# Binder mutations at the interface with a 5-formyltetrahydrofolate cyclo-ligase

The target was 5-formyltetrahydrofolate cyclo-ligase from Robiginitalea, with the sequence: MLKNELRLNFLQLRQNLADTTYQAASKAIAERVFHLPVSGKTRFHLFLPIRSKKEIDTAYLQAELRKRGKEIVIPRVVGKGELKHYLTTPETRFITSPWGIPEPEGAEEVPPESLDVVFIPLLAFDAGGHRVGYGGGYYDRFLQHCREDALRIGLSFFGPVPAIEDLHDGDLQMHYAVTPETIYEF

The starting design was a 63-residue minibinder: SFLKNKELFDEAMEIIKNMPPIKSKEDIKEAKEIFFKLGKKYGLSDKEADQFYELMELFLIPR

Structure prediction before any mutation:
Amino acid sequence: MLKNELRLNFLQLRQNLADTTYQAASKAIAERVFHLPVSGKTRFHLFLPIRSKKEIDTAYLQAELRKRGKEIVIPRVVGKGELKHYLTTPETRFITSPWGIPEPEGAEEVPPESLDVVFIPLLAFDAGGHRVGYGGGYYDRFLQHCREDALRIGLSFFGPVPAIEDLHDGDLQMHYAVTPETIYEF
Amino acid sequence: SFLKNKELFDEAMEIIKNMPPIKSKEDIKEAKEIFFKLGKKYGLSDKEADQFYELMELFLIPR
Repeated sequence: MLKNELRLNFLQLRQNLADTTYQAASKAIAERVFHLPVSGKTRFHLFLPIRSKKEIDTAYLQAELRKRGKEIVIPRVVGKGELKHYLTTPETRFITSPWGIPEPEGAEEVPPESLDVVFIPLLAFDAGGHRVGYGGGYYDRFLQHCREDALRIGLSFFGPVPAIEDLHDGDLQMHYAVTPETIYEF
Repeated sequence: SFLKNKELFDEAMEIIKNMPPIKSKEDIKEAKEIFFKLGKKYGLSDKEADQFYELMELFLIPR
């Protein structure tokens, strides 16, 4: 299937999740992440969810990371296809964007090269570890600046498709994808 | 439904790809009009064009 077909299909599938299933699946993903080789890692990059669009509720994963003493870096959009990354603490203040999304205020900016683990939002992924996002290229550009040894971990409610047909050369593969039921290694 | 109109969706995604991040409520209103009119161009009813915008809204949110 082509990327746009996958975007349409998986967006609808996600929007049809019942609220109780959505919450249980988000919690199951958060628990399953710690079956990965992440215990020795320190600095984790984590997106905040757009709950009205049924993005995975990363609040469960954030809580587990803080409980384990991990550093949590949250992205902020600062330009077309451009992210900046902010080290957060429990005291970090957030402001609400025009979309209703929290963004960190007054937090320390950190370089992408300082990240040990990156959690990647996606709509779909394939058996080869390629992903389909929202089409803005934000993570593709961001990941190019990360260390080669930083773990790239996709979070998904759904299992992989066999293959994405219209892959772009130079897109970085994920190392793992975590669903509520399974860890996929690529 | 408009989900079978691949040409409409592909054109919408191309427009989003070339847009700057939307930072104000005024920018959101302008974007809503753009995608409503695009839906009308492809023959959607007013209700369908509103539903089309609601679907496309996720791709407008900077991520």

The site spanned the target's first helix, its loops around Lys53, Lys80 and Trp99, and the stretch from Tyr134 to Tyr138. The binder approached it with three helices, their neighboring loops and a short carboxy-terminal tail. All structures and effects on binding came from computational prediction, and none was measured. Each variant was made from, and compared with, the best design so far, called the incumbent. Mutated residues always belong to the binder.

## The first helix and the chain ends

Aspartate 10 to glutamate left predicted binding about the same. Both acids hydrogen-bonded to target Asn4, so the first helix appeared to accommodate the extra length. Binder Lys6 also formed a salt bridge with target Glu5, to no evident benefit.

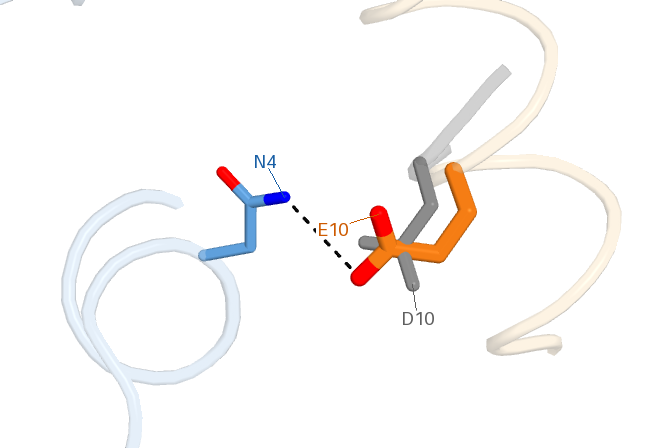
Aspartate 10 to glutamate beside target Asn4, with the old side chain gray, the new one orange and target residues blue. In every panel, a dashed line is a polar contact in that particular model; the description keeps to bonds found in a majority of the models.

Leucine 60 to glycine was strongly disfavored by the calculation. The leucine, in the third helix, had rested against target Trp99, and the variant could not be placed reliably. Glycine probably both removed a hydrophobic contact and loosened the helix.

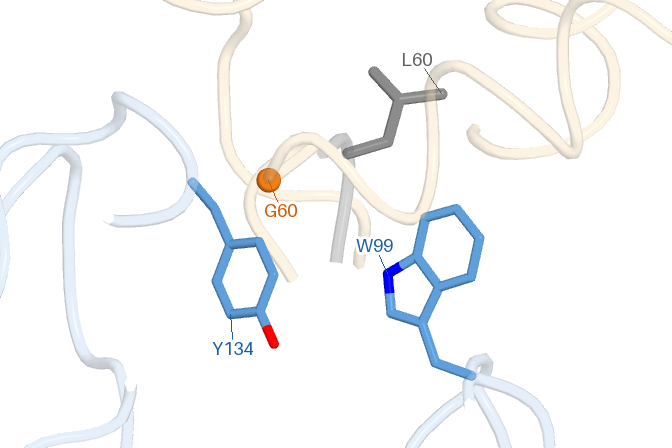
Leucine 60 to glycine near target Trp99 and Tyr134, with the variant laid onto the earlier pose.

Lysine 25 to phenylalanine, together with proline 62 to threonine, ranked lower. Position 25 lost only a glancing contact with target Pro98. In the tail, proline had packed against target Val77, Trp99 and Tyr138, whereas threonine kept only Tyr138. That loss was the likelier cause, although neither mutation was tested alone.

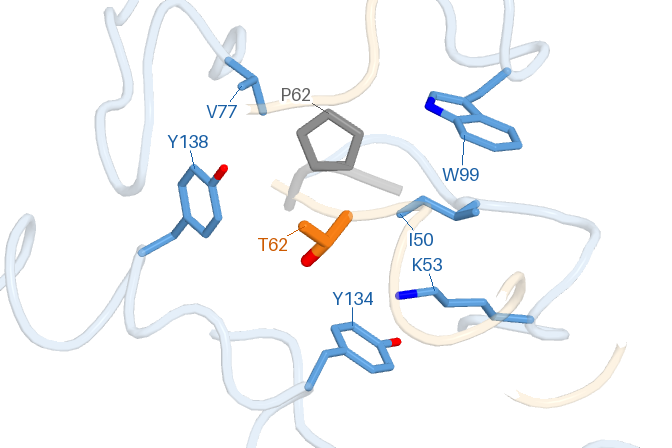
Proline 62 to threonine among target Ile50, Lys53, Val77, Trp99, Tyr134 and Tyr138.

Lysine 6 to asparagine made no appreciable difference to the ranking. Lysine had grazed target Glu5, and asparagine grazed Glu5 and Leu8, consistent with a peripheral position.

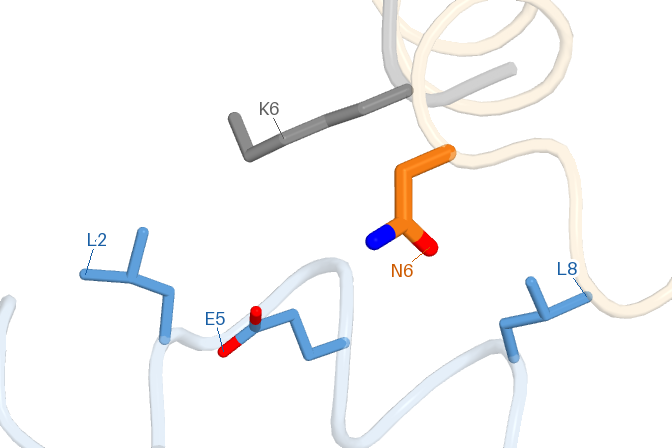
Lysine 6 to asparagine near target Leu2, Glu5 and Leu8.

Methionine 13 to leucine with proline 62 to alanine was predicted to bind far worse. No dependable binding pose emerged. Methionine had only brushed target Asn4, Arg7 and Tyr134, so suspicion again fell on losing the proline ring, though the pairing left this unproven.

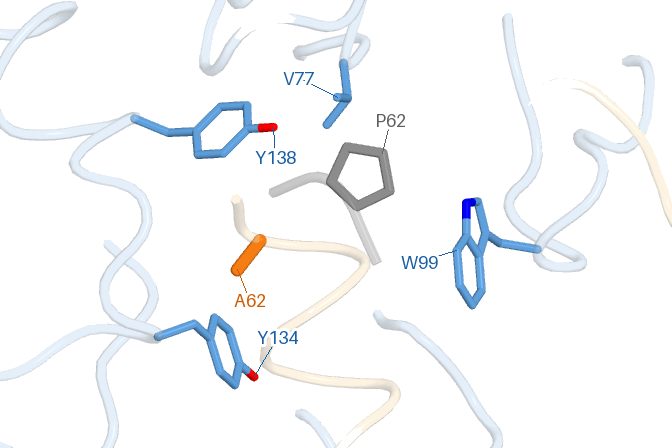
Proline 62 to alanine near target Val77, Trp99, Tyr134 and Tyr138.

Asparagine 18 to alanine ranked level with the incumbent. A faint contact with target Lys80 disappeared, suggesting that this side chain had contributed little.

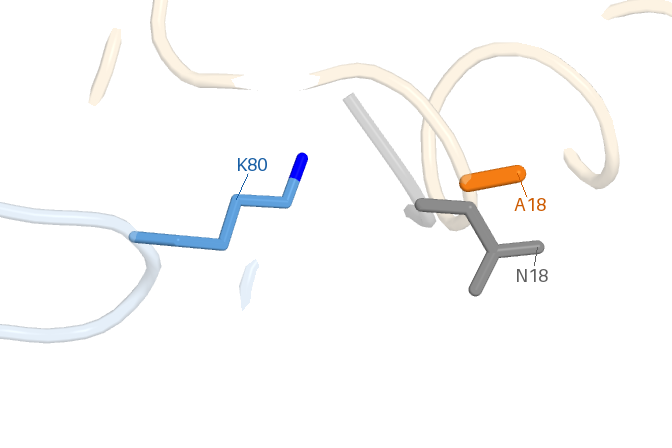
Asparagine 18 to alanine beside target Lys80.

Leucine 3 to lysine was likewise neutral in the calculation. Leucine had lain against target Gln12, while lysine found no persistent partner. That contact appeared dispensable, and the starting design remained the incumbent.

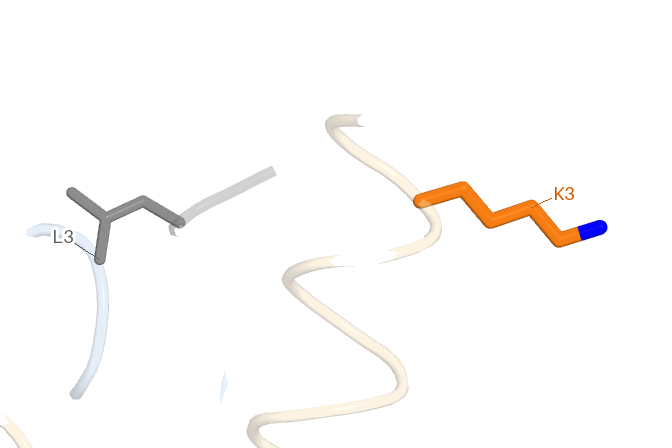
Leucine 3 to lysine, with the old binder laid onto the new pose and no target residue close enough to draw.

## Around target Trp99 and Lys80

Isoleucine 28 to leucine was expected to enhance affinity greatly and became the incumbent. In the second helix, isoleucine had touched target Pro98 and Trp99, while leucine touched only Trp99. Elsewhere, binder Ile16 gained a backbone hydrogen bond to target Lys80 and binder Leu3 and Leu58 gained packing, while several third-helix contacts were lost. The local contacts did not explain the improvement, which may have reflected a resettling of the interface.

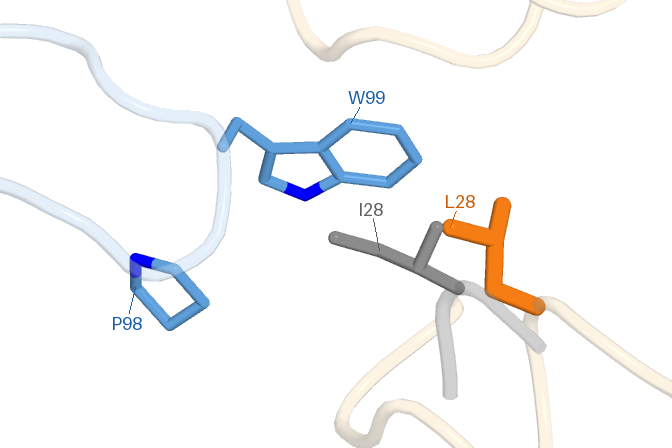
Isoleucine 28 to leucine beside target Pro98 and Trp99.

Isoleucine 22 to tyrosine produced no clear change in predicted binding. Both loop side chains packed against target Trp99, which evidently accepted an aliphatic or an aromatic neighbor. New packing by binder Ser24, Lys25 and Leu55 came with loss of the hydrogen bond from binder Ile16.

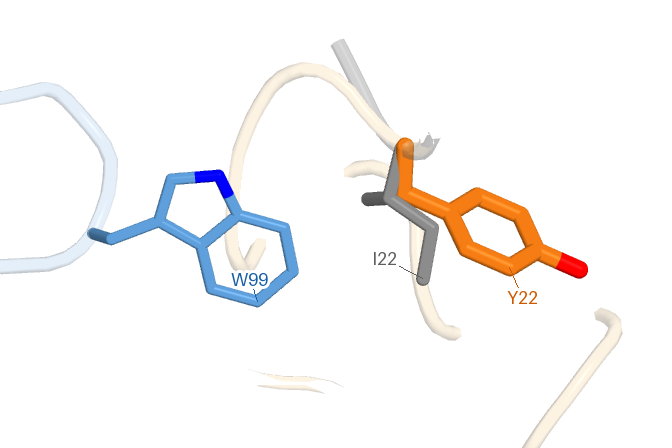
Isoleucine 22 to tyrosine beside target Trp99.

Leucine 3 to valine, combined with isoleucine 61 to tryptophan, ranked about the same. The pose shifted, and position 3 exchanged target Leu8 and Gln12 for Glu5. Tryptophan kept the packing against target Ile50, Lys53 and Trp99 and added Tyr134, but lost a backbone hydrogen bond to Lys53. Binder Phe9 and Asp10 also lost their contacts, so gains and losses may have canceled.

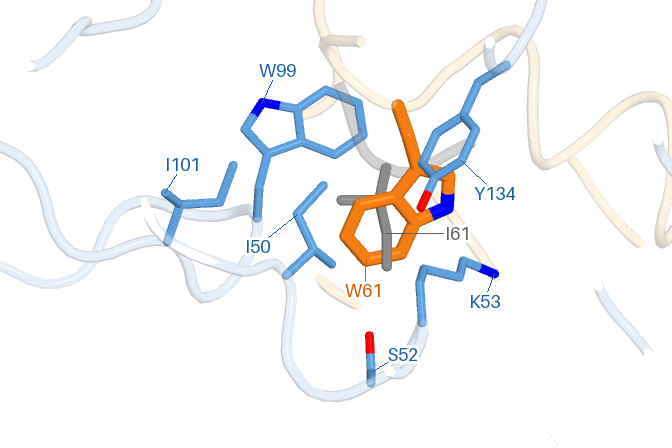
Isoleucine 61 to tryptophan among target Ile50, Ser52, Lys53, Trp99, Ile101 and Tyr134.

Asparagine 18 to tyrosine with methionine 19 to aspartate was disfavored by the calculation. Position 18 still skimmed target Lys80, and position 19 kept its backbone hydrogen bond to it. Binder Ile16 lost its own bond, but that had happened earlier without penalty, so the contacts offered no clear explanation.

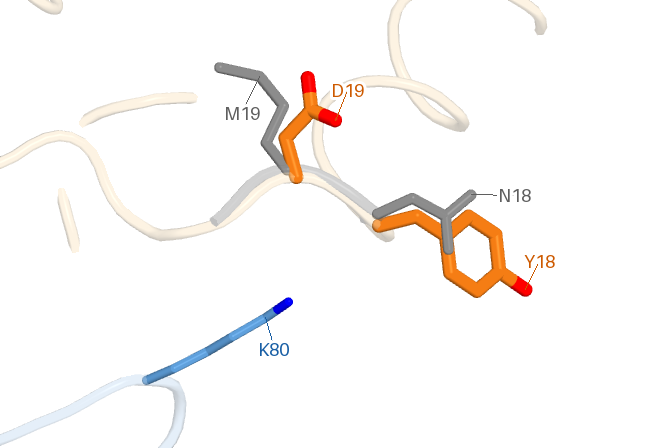
Asparagine 18 to tyrosine and methionine 19 to aspartate near target Lys80.

## The third helix and target Tyr134

Phenylalanine 59 to glutamate was predicted to bind better and was carried forward. The ring had packed against target Arg7, Leu11 and Tyr134. In a shifted pose, glutamate lay against target Gly135 and formed a backbone-to-backbone hydrogen bond with Tyr134. Binder Lys4 and Gln51 gained contacts along the target's amino-terminal end, while binder Phe9 lost its contacts there. The new bond did not involve the carboxylate, so the benefit may have come from repositioning the helix.

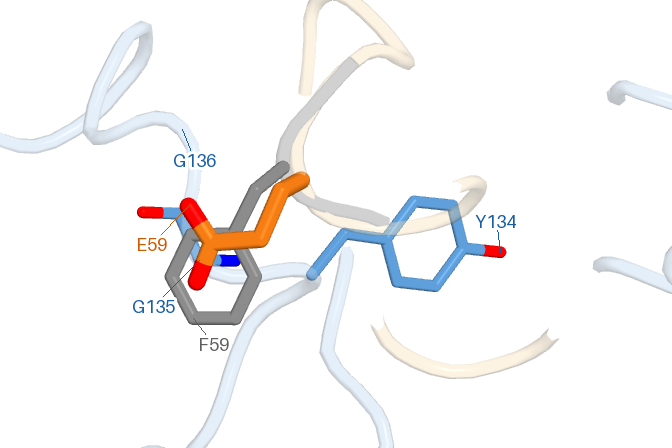
Phenylalanine 59 to glutamate near target Tyr134, Gly135 and Gly136, with the old binder laid onto the new pose.

Leucine 28 to isoleucine, together with glutamate 54 to leucine, ranked higher and became the incumbent. The restored isoleucine regained target Pro98 alongside Trp99. Position 54 gave up packing against target Leu11 and only brushed Leu8, and binder Ile61 lost target Lys53. Neither mutation could be credited alone, but the earlier advantage of leucine 28 may have depended on its surroundings.

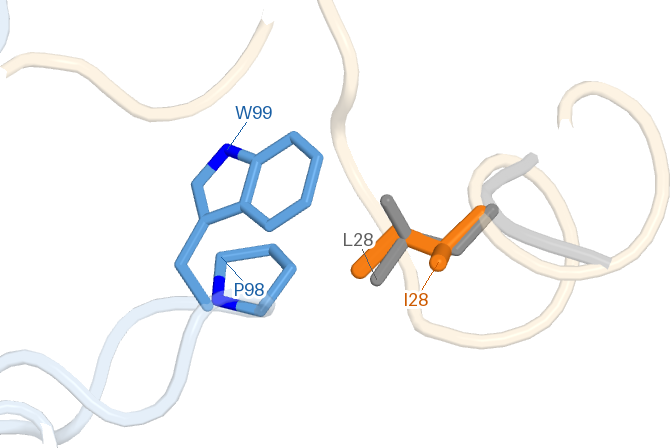
Leucine 28 to isoleucine beside target Pro98 and Trp99.

Leucine 58 to glutamine was expected to reduce affinity. Leucine had packed against target Arg7, Leu11 and Tyr134, and glutamine retained only the last two. Binder Lys4 also lost target Leu2. A polar amide was probably a poorer match for this largely nonpolar patch.

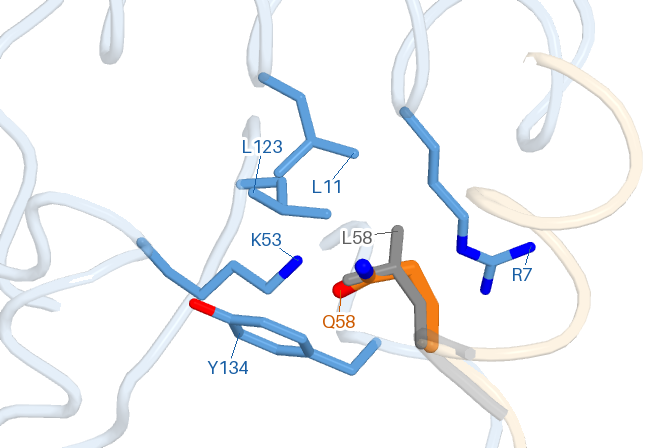
Leucine 58 to glutamine among target Arg7, Leu11, Lys53, Leu123 and Tyr134.

## The loop facing target Lys80

Asparagine 18 to aspartate with methionine 19 to leucine left the ranking essentially unchanged. The light touch at position 18 and the backbone hydrogen bond from position 19 to target Lys80 both persisted. Keeping position 19 hydrophobic may have distinguished this pair from the earlier one, though position 18 differed too.

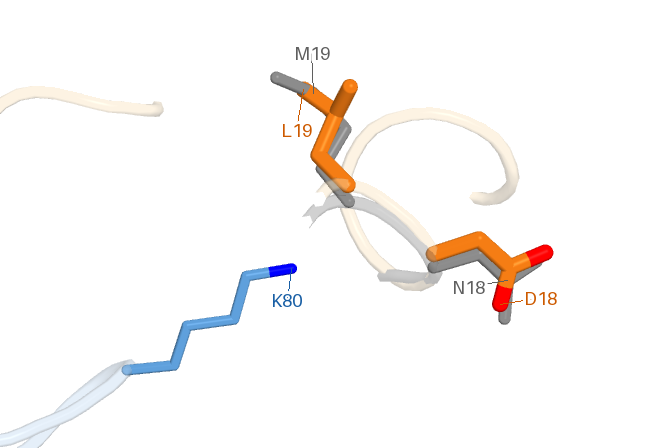
Asparagine 18 to aspartate and methionine 19 to leucine near target Lys80.

Proline 21 to glutamate was neither favored nor disfavored by the calculation. Proline had skimmed target Lys80, and glutamate skimmed Gly79 and Lys80 without forming a salt bridge.

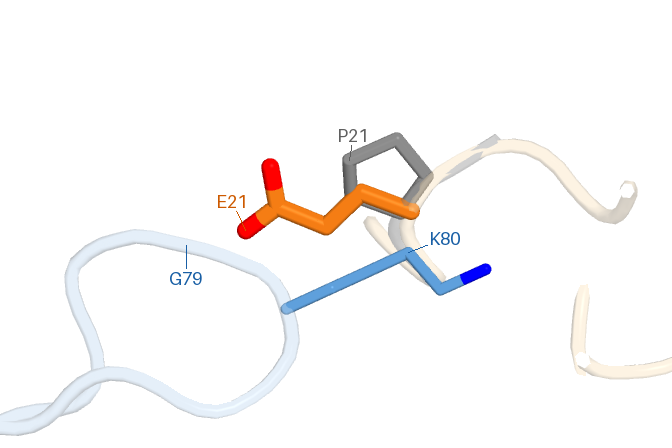
Proline 21 to glutamate near target Gly79 and Lys80.

## Around target Lys53

Lysine 25 to glutamate with leucine 58 to phenylalanine was predicted to bind worse. Position 25 remained in marginal contact with target Pro98. Phenylalanine kept all of leucine's partners and added target Lys53, which binder Ile61 also regained. The extra packing did not explain the decline; either the bulkier ring or the charge reversal could have been responsible.

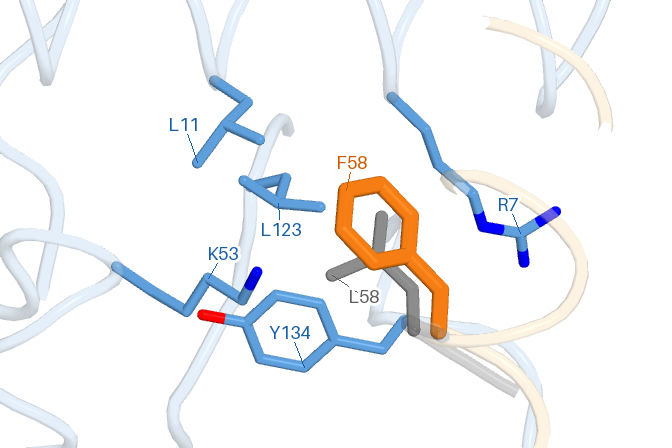
Leucine 58 to phenylalanine among target Arg7, Leu11, Lys53, Leu123 and Tyr134.

Glutamate 57 to tryptophan ranked far lower. Glutamate had formed a salt bridge with target Lys53, whereas tryptophan packed against target Trp99. Aromatic contact apparently could not replace the charge pair, and the added bulk may also have fitted poorly.

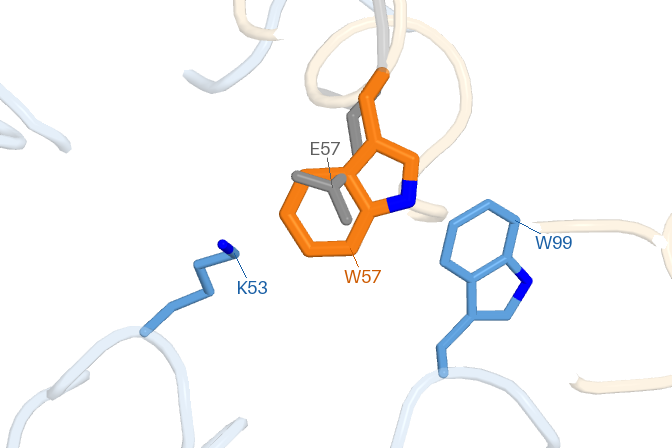
Glutamate 57 to tryptophan near target Lys53 and Trp99.

## The interface as a whole

The best design had the sequence: SFLKNKELFDEAMEIIKNMPPIKSKEDIKEAKEIFFKLGKKYGLSDKEADQFYLLMELELIPR

It differed from the start only by glutamate 54 to leucine and phenylalanine 59 to glutamate, since position 28 had reverted. It was predicted to bind far better than the start, with a confidently modelled interface.

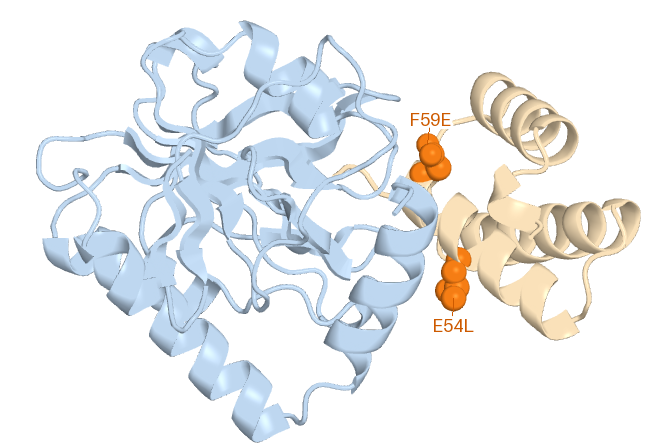
The final complex, with the target pale blue, the binder pale orange and side chains that differ from the start as orange spheres.

The predictions favored an interface carried by binder positions 57 to 63. They supported an acid at 57 opposite target Lys53, leucine at 58 against target Arg7, Leu11 and Tyr134, and glutamate over phenylalanine at 59, whose backbone paired with Tyr134. Hydrophobic side chains at binder positions 22, 28, 60 and 61 surrounded target Trp99, and proline at 62 packed against Val77, Trp99, Ile101 and Tyr138. Binder Arg63, never varied, formed a salt bridge with target Glu55 and a hydrogen bond to the backbone of Leu48.

Target Lys80 was held through the backbone of binder residues 16, 17 and 19, and positions 3, 6, 10, 18 and 21 each tolerated substitution. The calculations argued against glycine at 60, tryptophan at 57 and glutamine at 58. On the weaker evidence of paired mutations, they also discouraged replacing proline 62 or lysine 25, or introducing phenylalanine at 58 or aspartate at 19.